Tuning a minibinder against a putative endonuclease

The starting design is a 65-residue, three-helix minibinder that lays its first two helices against a putative endonuclease. All structures and outcomes described here are computed predictions, and none has been measured in an experiment.

Target sequence: MPKDINKEKHFVYIVECRDGTFYTGYTTDVERRLEEHNSGEGAKYTRGRYPVELRYKESFGSRSSAQKKEYKIKQLSRREKEELIDSN

Starting binder: MLSEEEFDELFDDVSDLINENPEFKEEGEAVLYKMIAIGDYEDMSEEAKAEYDRLREEVLRKLAQ

Below, target residues are always marked as such, and all others belong to the binder. On helix 1, Phe11 rests against target Gln67 and Glu70, while Asp12 forms a salt bridge with target Lys74. On helix 2, Glu29 and Leu32 meet target Tyr71, and Ile36 covers target Ser64, Gln67 and Lys68. Each mutant is made from, and compared with, the current lead, initially this design.

The first mutant is E5D/F11Y/D12S/E29D. Besides Phe11, it replaces Glu5, near target Glu36, and Asp12 and Glu29, which hydrogen bond to target Tyr23 and Tyr71 respectively. It underperforms badly in silico. No reliable bound arrangement emerges, so contacts cannot identify the cause.

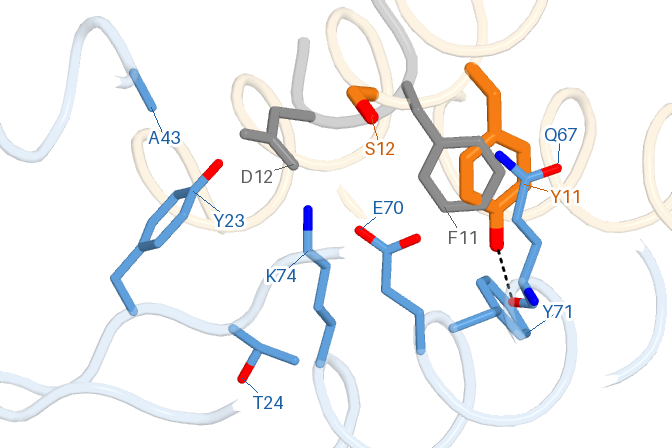
D12S and F11Y near target Tyr23, Gln67, Glu70 and Lys74, with old side chains gray, new ones orange and target residues blue. These views use one predicted model apiece and draw its polar contacts as dashes; the text follows the consensus of the predictions, so the two can differ.

S15A/Y41A changes Ser15, which lies against target Lys74, and Tyr41, which has no lasting target contact. The mutant is predicted to bind more tightly and becomes the current lead. Ala15 touches both target Tyr71 and Lys74. A methyl group may suit that ring and the lysine's hydrocarbon stem better than a hydroxyl, though Y41A could also contribute.

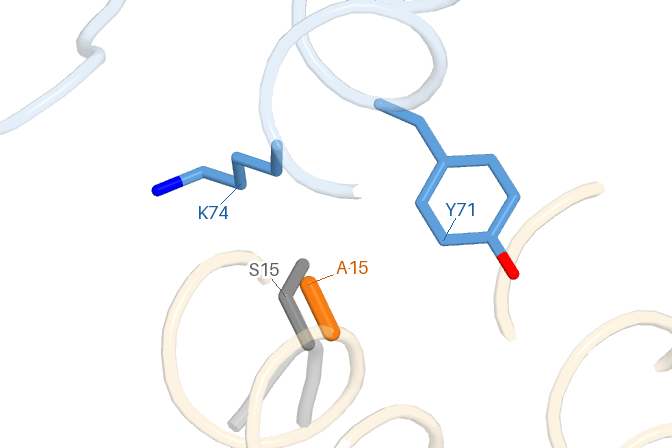
S15A beside target Tyr71 and Lys74.

G28A/L32F/R54S alters Leu32, against target Tyr71, and two residues off the interface. It is a poorer predicted binder. Phe32 keeps the same partner, so the contacts offer no clear explanation.

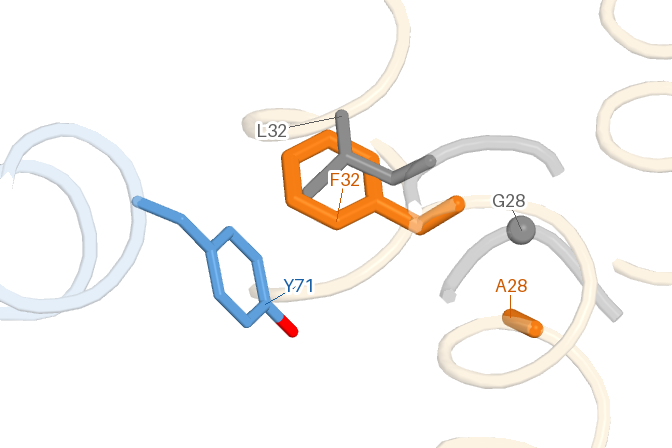
L32F and G28A with target Tyr71.

In Y33I/I36Q, the outgoing Tyr33 grazes target Tyr71, and Ile36 spans target Ser64, Gln67 and Lys68. Predicted binding weakens. Gln36 trades that packing for a hydrogen bond to the backbone of target Ser64, and Ile33 makes no steady contact. The new bond probably cannot repay the lost packing.

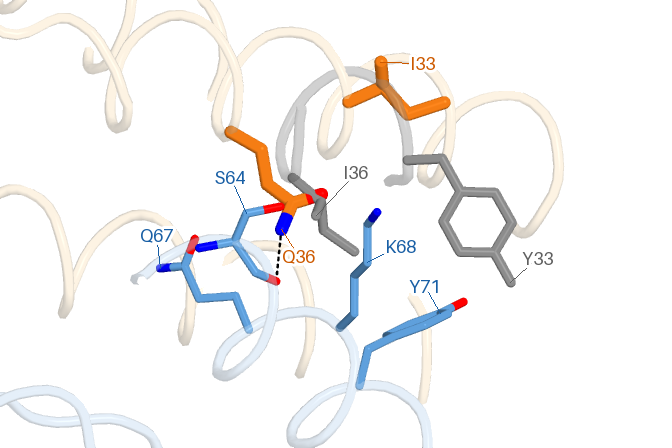
I36Q and Y33I with target Ser64, Gln67, Lys68 and Tyr71.

N19H/A48I replaces Asn19, hydrogen bonded to the backbone of target Lys74, and Ala48, off the interface on helix 3. Predicted binding is about the same, and the lead stays. Neither new residue engages the target, suggesting that the bond is dispensable.

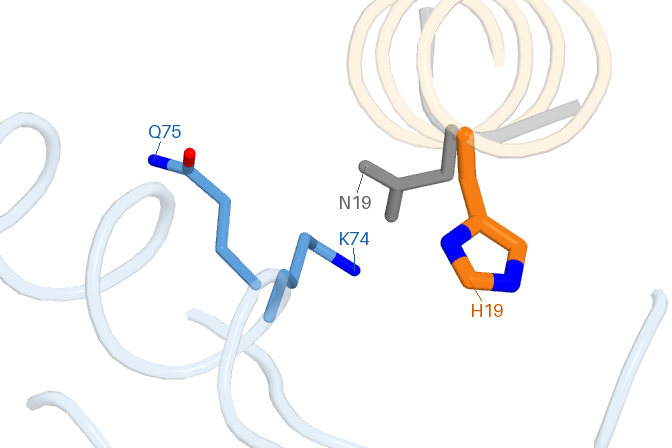
N19H near target Lys74 and Gln75.

M1Q/F11Y/N19D/R56H changes that same asparagine, two noncontacting residues, and Phe11 against target Gln67 and Glu70. It underperforms in silico. Tyr11 keeps the packing and bonds to the backbone of target Gln67, while Asp19 loses contact. Burying a hydroxyl may cost more than it returns, but that effect is not isolated.

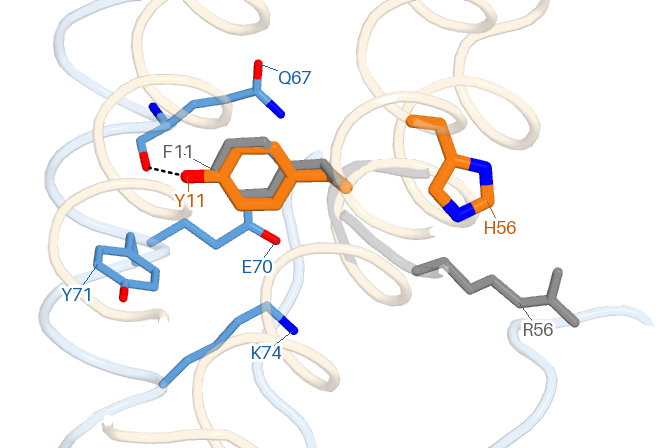
F11Y and R56H, shown with target Gln67, Glu70, Tyr71 and Lys74.

D8S/F11Y/E29R/Y33Q combines the same substitution at Phe11 with changes to Asp8, which brushes target Tyr26, and Glu29 and Tyr33, beside target Tyr71. The result is a poorer predicted binder. Ser8 settles against target Tyr26 and Tyr11 behaves as before. Arg29 lacks glutamate's hydrogen bond to target Tyr71, and Ile18 loses contact with that ring, which may explain the decline.

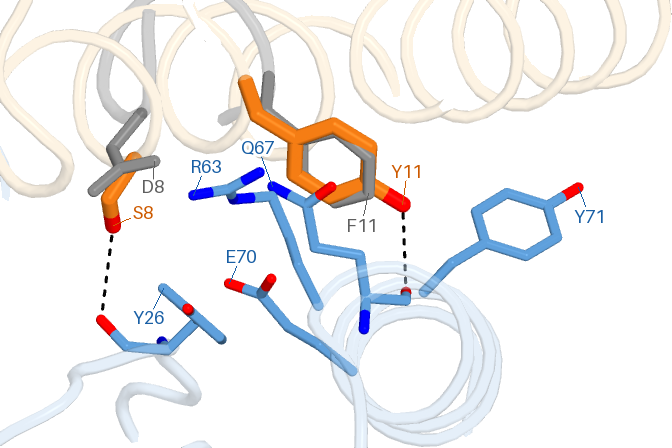
F11Y and D8S with target Tyr26, Arg63, Gln67 and Glu70.

E9Y/D13V/G39R replaces Glu9, which skims target Ala43 and Lys44, Asp13, salt bridged to that lysine, and Gly39, just within reach of target Arg63. It is predicted to bind more weakly. Tyr9 leans on the lysine, but the salt bridge disappears and Arg39 sits against target Arg63. Both changes plausibly worsen the charge match.

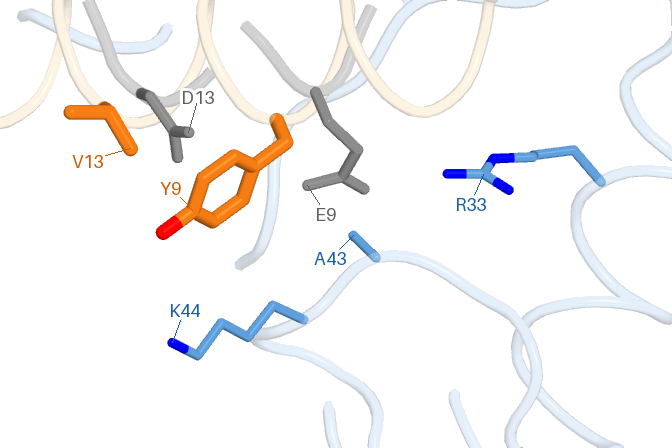
E9Y and D13V with target Arg33, Ala43 and Lys44.

E4W/F11N swaps Glu4, lightly touching target Thr28, and Phe11, over target Gln67 and Glu70. This mutant underperforms in silico. Trp4 reaches target Arg63, while Asn11 hydrogen bonds to target Gln67 without the ring's packing, the likelier source of the loss.

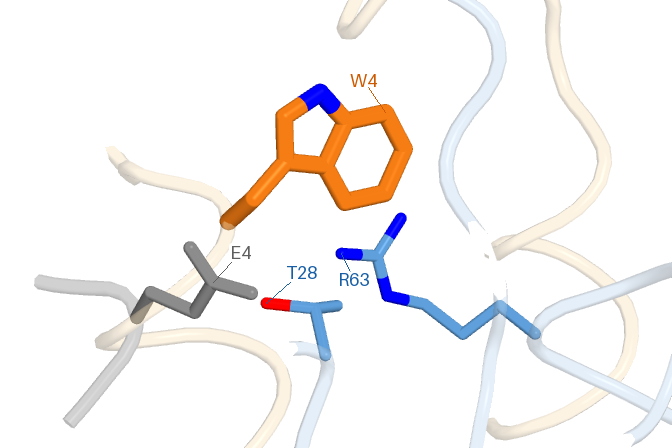
E4W with target Thr28 and Arg63.

E4A/F11R/E29F/I36H changes those two positions along with Glu29, bonded to target Tyr71, and Ile36, over target Ser64, Gln67 and Lys68. Predicted binding is far weaker. The binder has no dependable placement, perhaps because polar groups replace hydrophobic contacts on both helices.

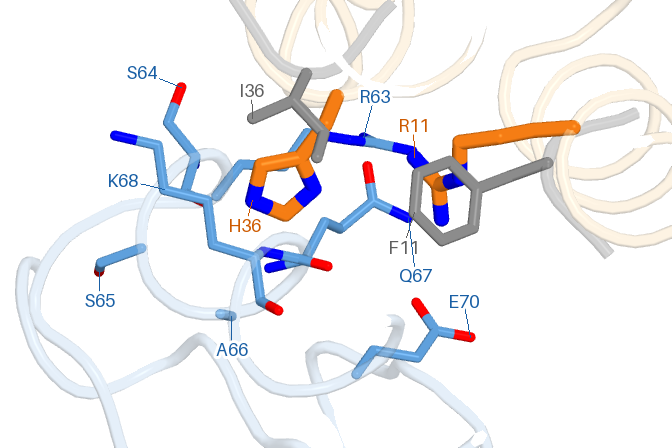
I36H and F11R overlaid on the lead's pose, with target Ser64, Gln67, Lys68 and Glu70.

N19S/E29I/Y33F replaces Asn19 and Glu29, hydrogen bond partners of target Lys74 and Tyr71, and the marginal Tyr33. It is a poorer predicted binder. Ile29 still touches the tyrosine, but both bonds vanish. Since the mutant carrying N19H tolerates losing the first, the glutamate's bond may matter more.

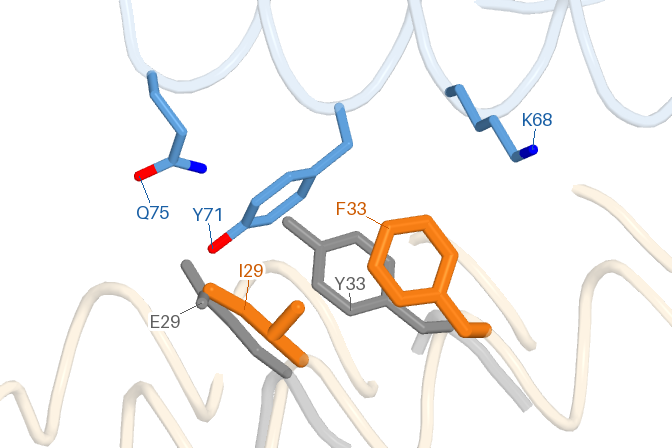
E29I and Y33F with target Lys68, Tyr71 and Gln75.

I18W/L32I/I36E alters Ile18 and Leu32, both against target Tyr71, and Ile36, over the neighboring turn of that helix. It underperforms by a wide margin in silico. With no trustworthy pose, one can only suspect the reshaped packing and the new charge.

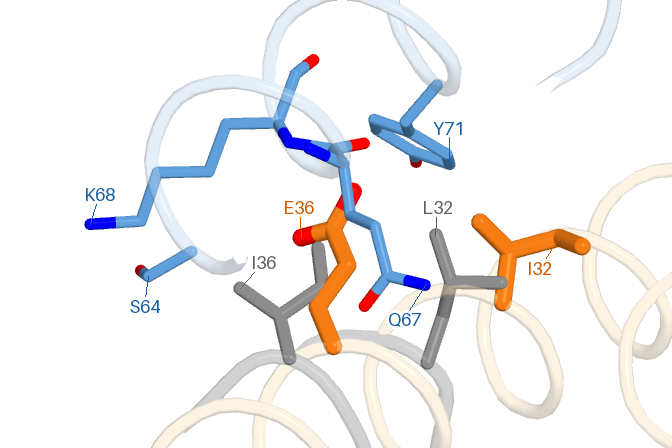
I36E and L32I with target Ser64, Gln67, Lys68 and Tyr71.

D8N/Y33N changes residues that lightly touch target Tyr26 and Tyr71 respectively. The mutant is predicted to bind more weakly. Asn8 rests against target Tyr26, and Asn33 makes no steady contact. Losing either the charge or the ring could be responsible.

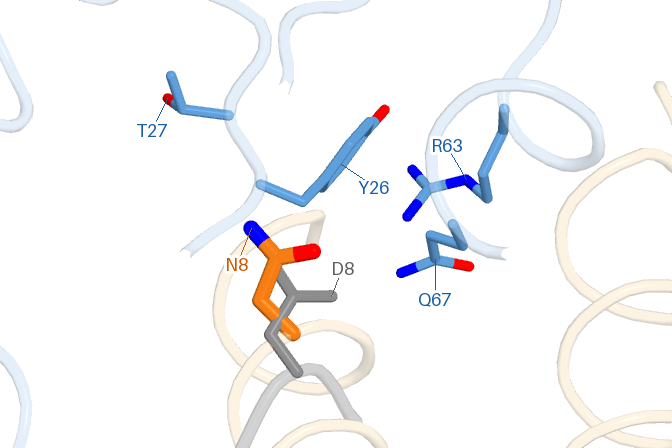
D8N with target Tyr26, Thr27, Arg63 and Gln67.

E4W/I18V replaces Glu4, at the edge of target Thr28, and shortens Ile18, against target Tyr71. It performs about equally in silico and is not kept. The binder shifts, with Trp4 meeting target Arg63, Val18 retaining its partner, and Asp16 taking over Asp12's bonds to target Tyr23 and Lys74. Tolerance of Trp4 here points toward F11N as the earlier problem.

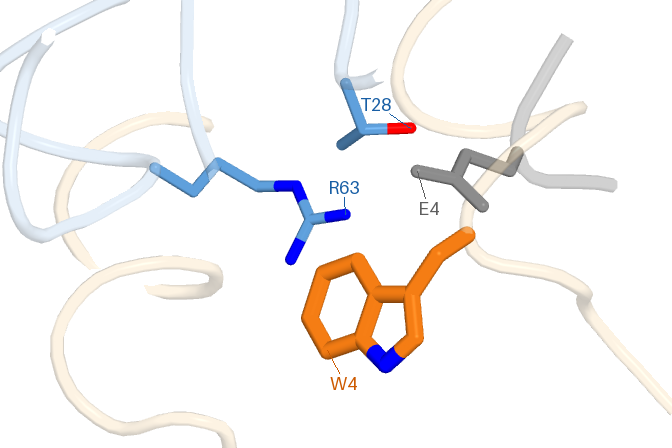
E4W alongside target Thr28 and Arg63.

F11W/D40S enlarges the ring on target Gln67 and Glu70 and replaces Asp40, which grazes target Arg63. It is a far poorer predicted binder. Trp11 adds contact with target Tyr71 and a hydrogen bond to target Glu70, but Ser40 is disengaged and Asp8 lies near that glutamate. Crowding, repulsion or the missing aspartate might outweigh the gains.

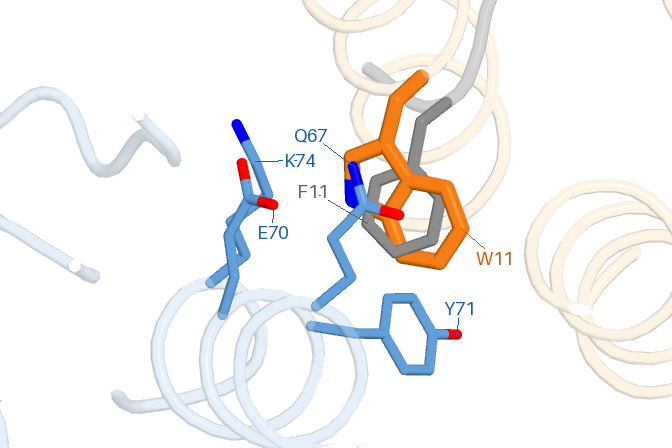
F11W with target Gln67, Glu70, Tyr71 and Lys74.

D8N/I36L revisits Asp8, skimming target Tyr26, and Ile36, across target Ser64, Gln67 and Lys68. Predicted binding weakens. Asn8 contacts target Tyr26 and bonds to target Gln67, while Leu36 no longer reaches the serine. Both D8N mutants fall behind, hinting that the negative charge is useful.

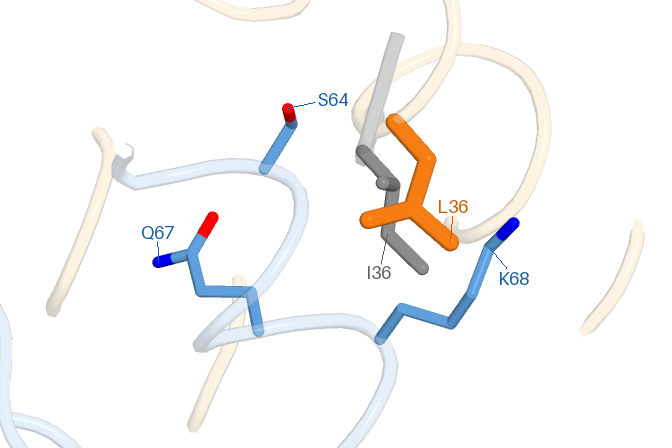
I36L with target Ser64, Gln67 and Lys68.

N19V/I36Y/M44Y/L63A changes the same isoleucine, Asn19 at the backbone of target Lys74, and the noncontacting Met44 and Leu63. It is predicted to bind far more tightly and becomes the current lead. Val19 lies against target Lys74, Tyr36 keeps isoleucine's partners, and Tyr44 reaches from a loop to hydrogen bond with target Arg63. Asp8 bonds to target Gln67, Asp16 takes over Asp12's salt bridge, and Ala15 leaves target Tyr71. Hydrophobic packing plus a new loop contact probably helps, though no substitution can be credited alone.

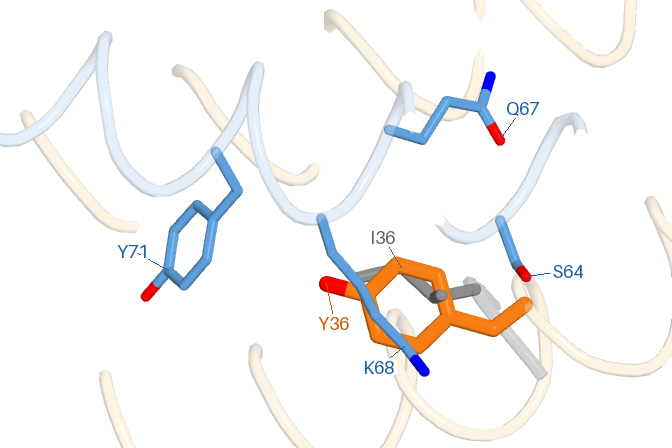
I36Y with target Ser64, Gln67, Lys68 and Tyr71.

D12S/G39A/A48I replaces Asp12, now beside target Glu70 without its salt bridge, Gly39, brushing target Arg63, and the noncontacting Ala48. It outperforms the current lead in silico and takes its place. Ser12 hydrogen bonds to target Glu70, Ala39 nestles against target Arg63 and Ser64, and Ile48 stays off the interface. Relieving repulsion and filling a small gap are plausible reasons. D12S also appears in the first mutant, but with different companions and while Asp12 still holds its salt bridge.

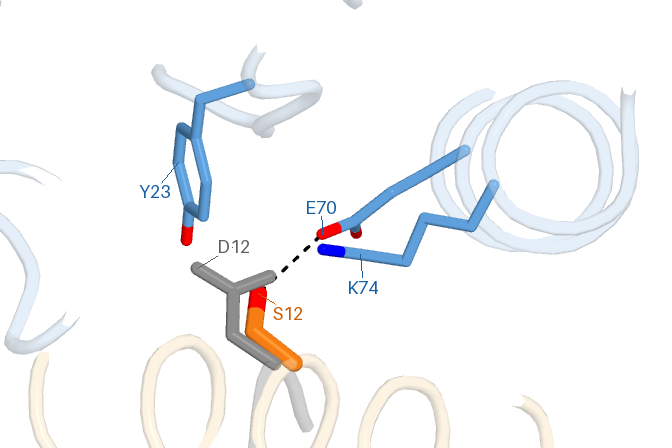
D12S with target Tyr23, Glu70 and Lys74.

A15M/I18W/Y36D alters Ala15 on target Lys74, Ile18 on target Tyr71, and Tyr36 on target Gln67 and Lys68. It is predicted to bind far more weakly. The binder sits differently, with Met15 touching target Glu70, Tyr71 and Lys74 while Trp18 and Asp36 lose contact. Extra bulk on helix 1 and lost packing on helix 2 may disrupt the fit.

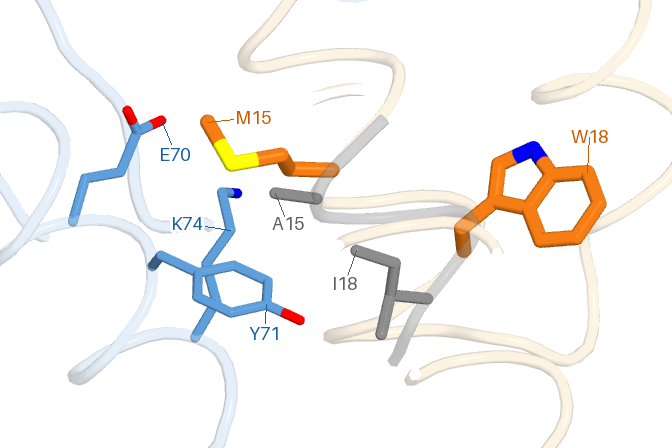
A15M and I18W with target Glu70, Tyr71 and Lys74.

The best design overall carries D12S/S15A/N19V/I36Y/G39A/Y41A/M44Y/A48I/L63A. It is a far better predicted binder than the start, with a confidently modelled interface.

Final binder: MLSEEEFDELFSDVADLIVENPEFKEEGEAVLYKMYAIADAEDYSEEIKAEYDRLREEVLRKAAQ

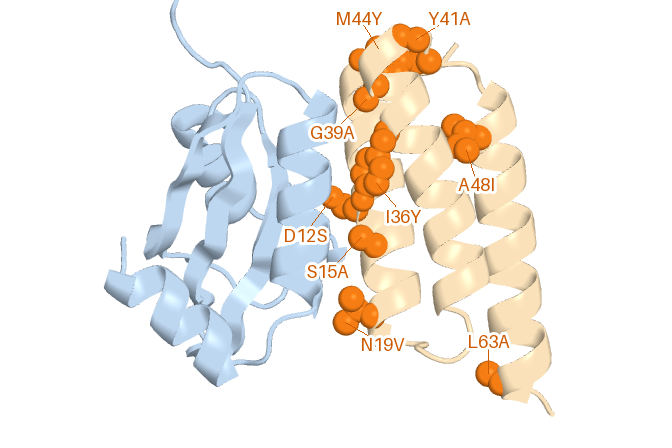
The final complex, with the target pale blue, the binder pale orange and side chains that differ from the start as orange spheres.

The predictions favor a closely fitted, largely hydrophobic face along the target helix running from Arg63 to Gln75. Phe11 covers target Gln67, Glu70 and Tyr71, while Ile18 and Leu32 meet that tyrosine and Glu29 hydrogen bonds to it. Tyr36 supplies a broad, uncharged surface for target Gln67 and Lys68. Small nonpolar side chains suit positions 15, 19 and 39.

Around this face, the predictions favor complementary polar groups: acidic Glu4 and Asp8 and hydrogen-bonding Tyr44 for target Arg63, Asp40 for target Ser64, Asp16 for target Lys74, and neutral Ser12 beside target Glu70. They argue against replacing Phe11 or Glu29, or placing an acid at 36, tryptophan at 18 or a positive charge near target Arg63. Because every mutant combines substitutions, these preferences are inferences, best supported as a set.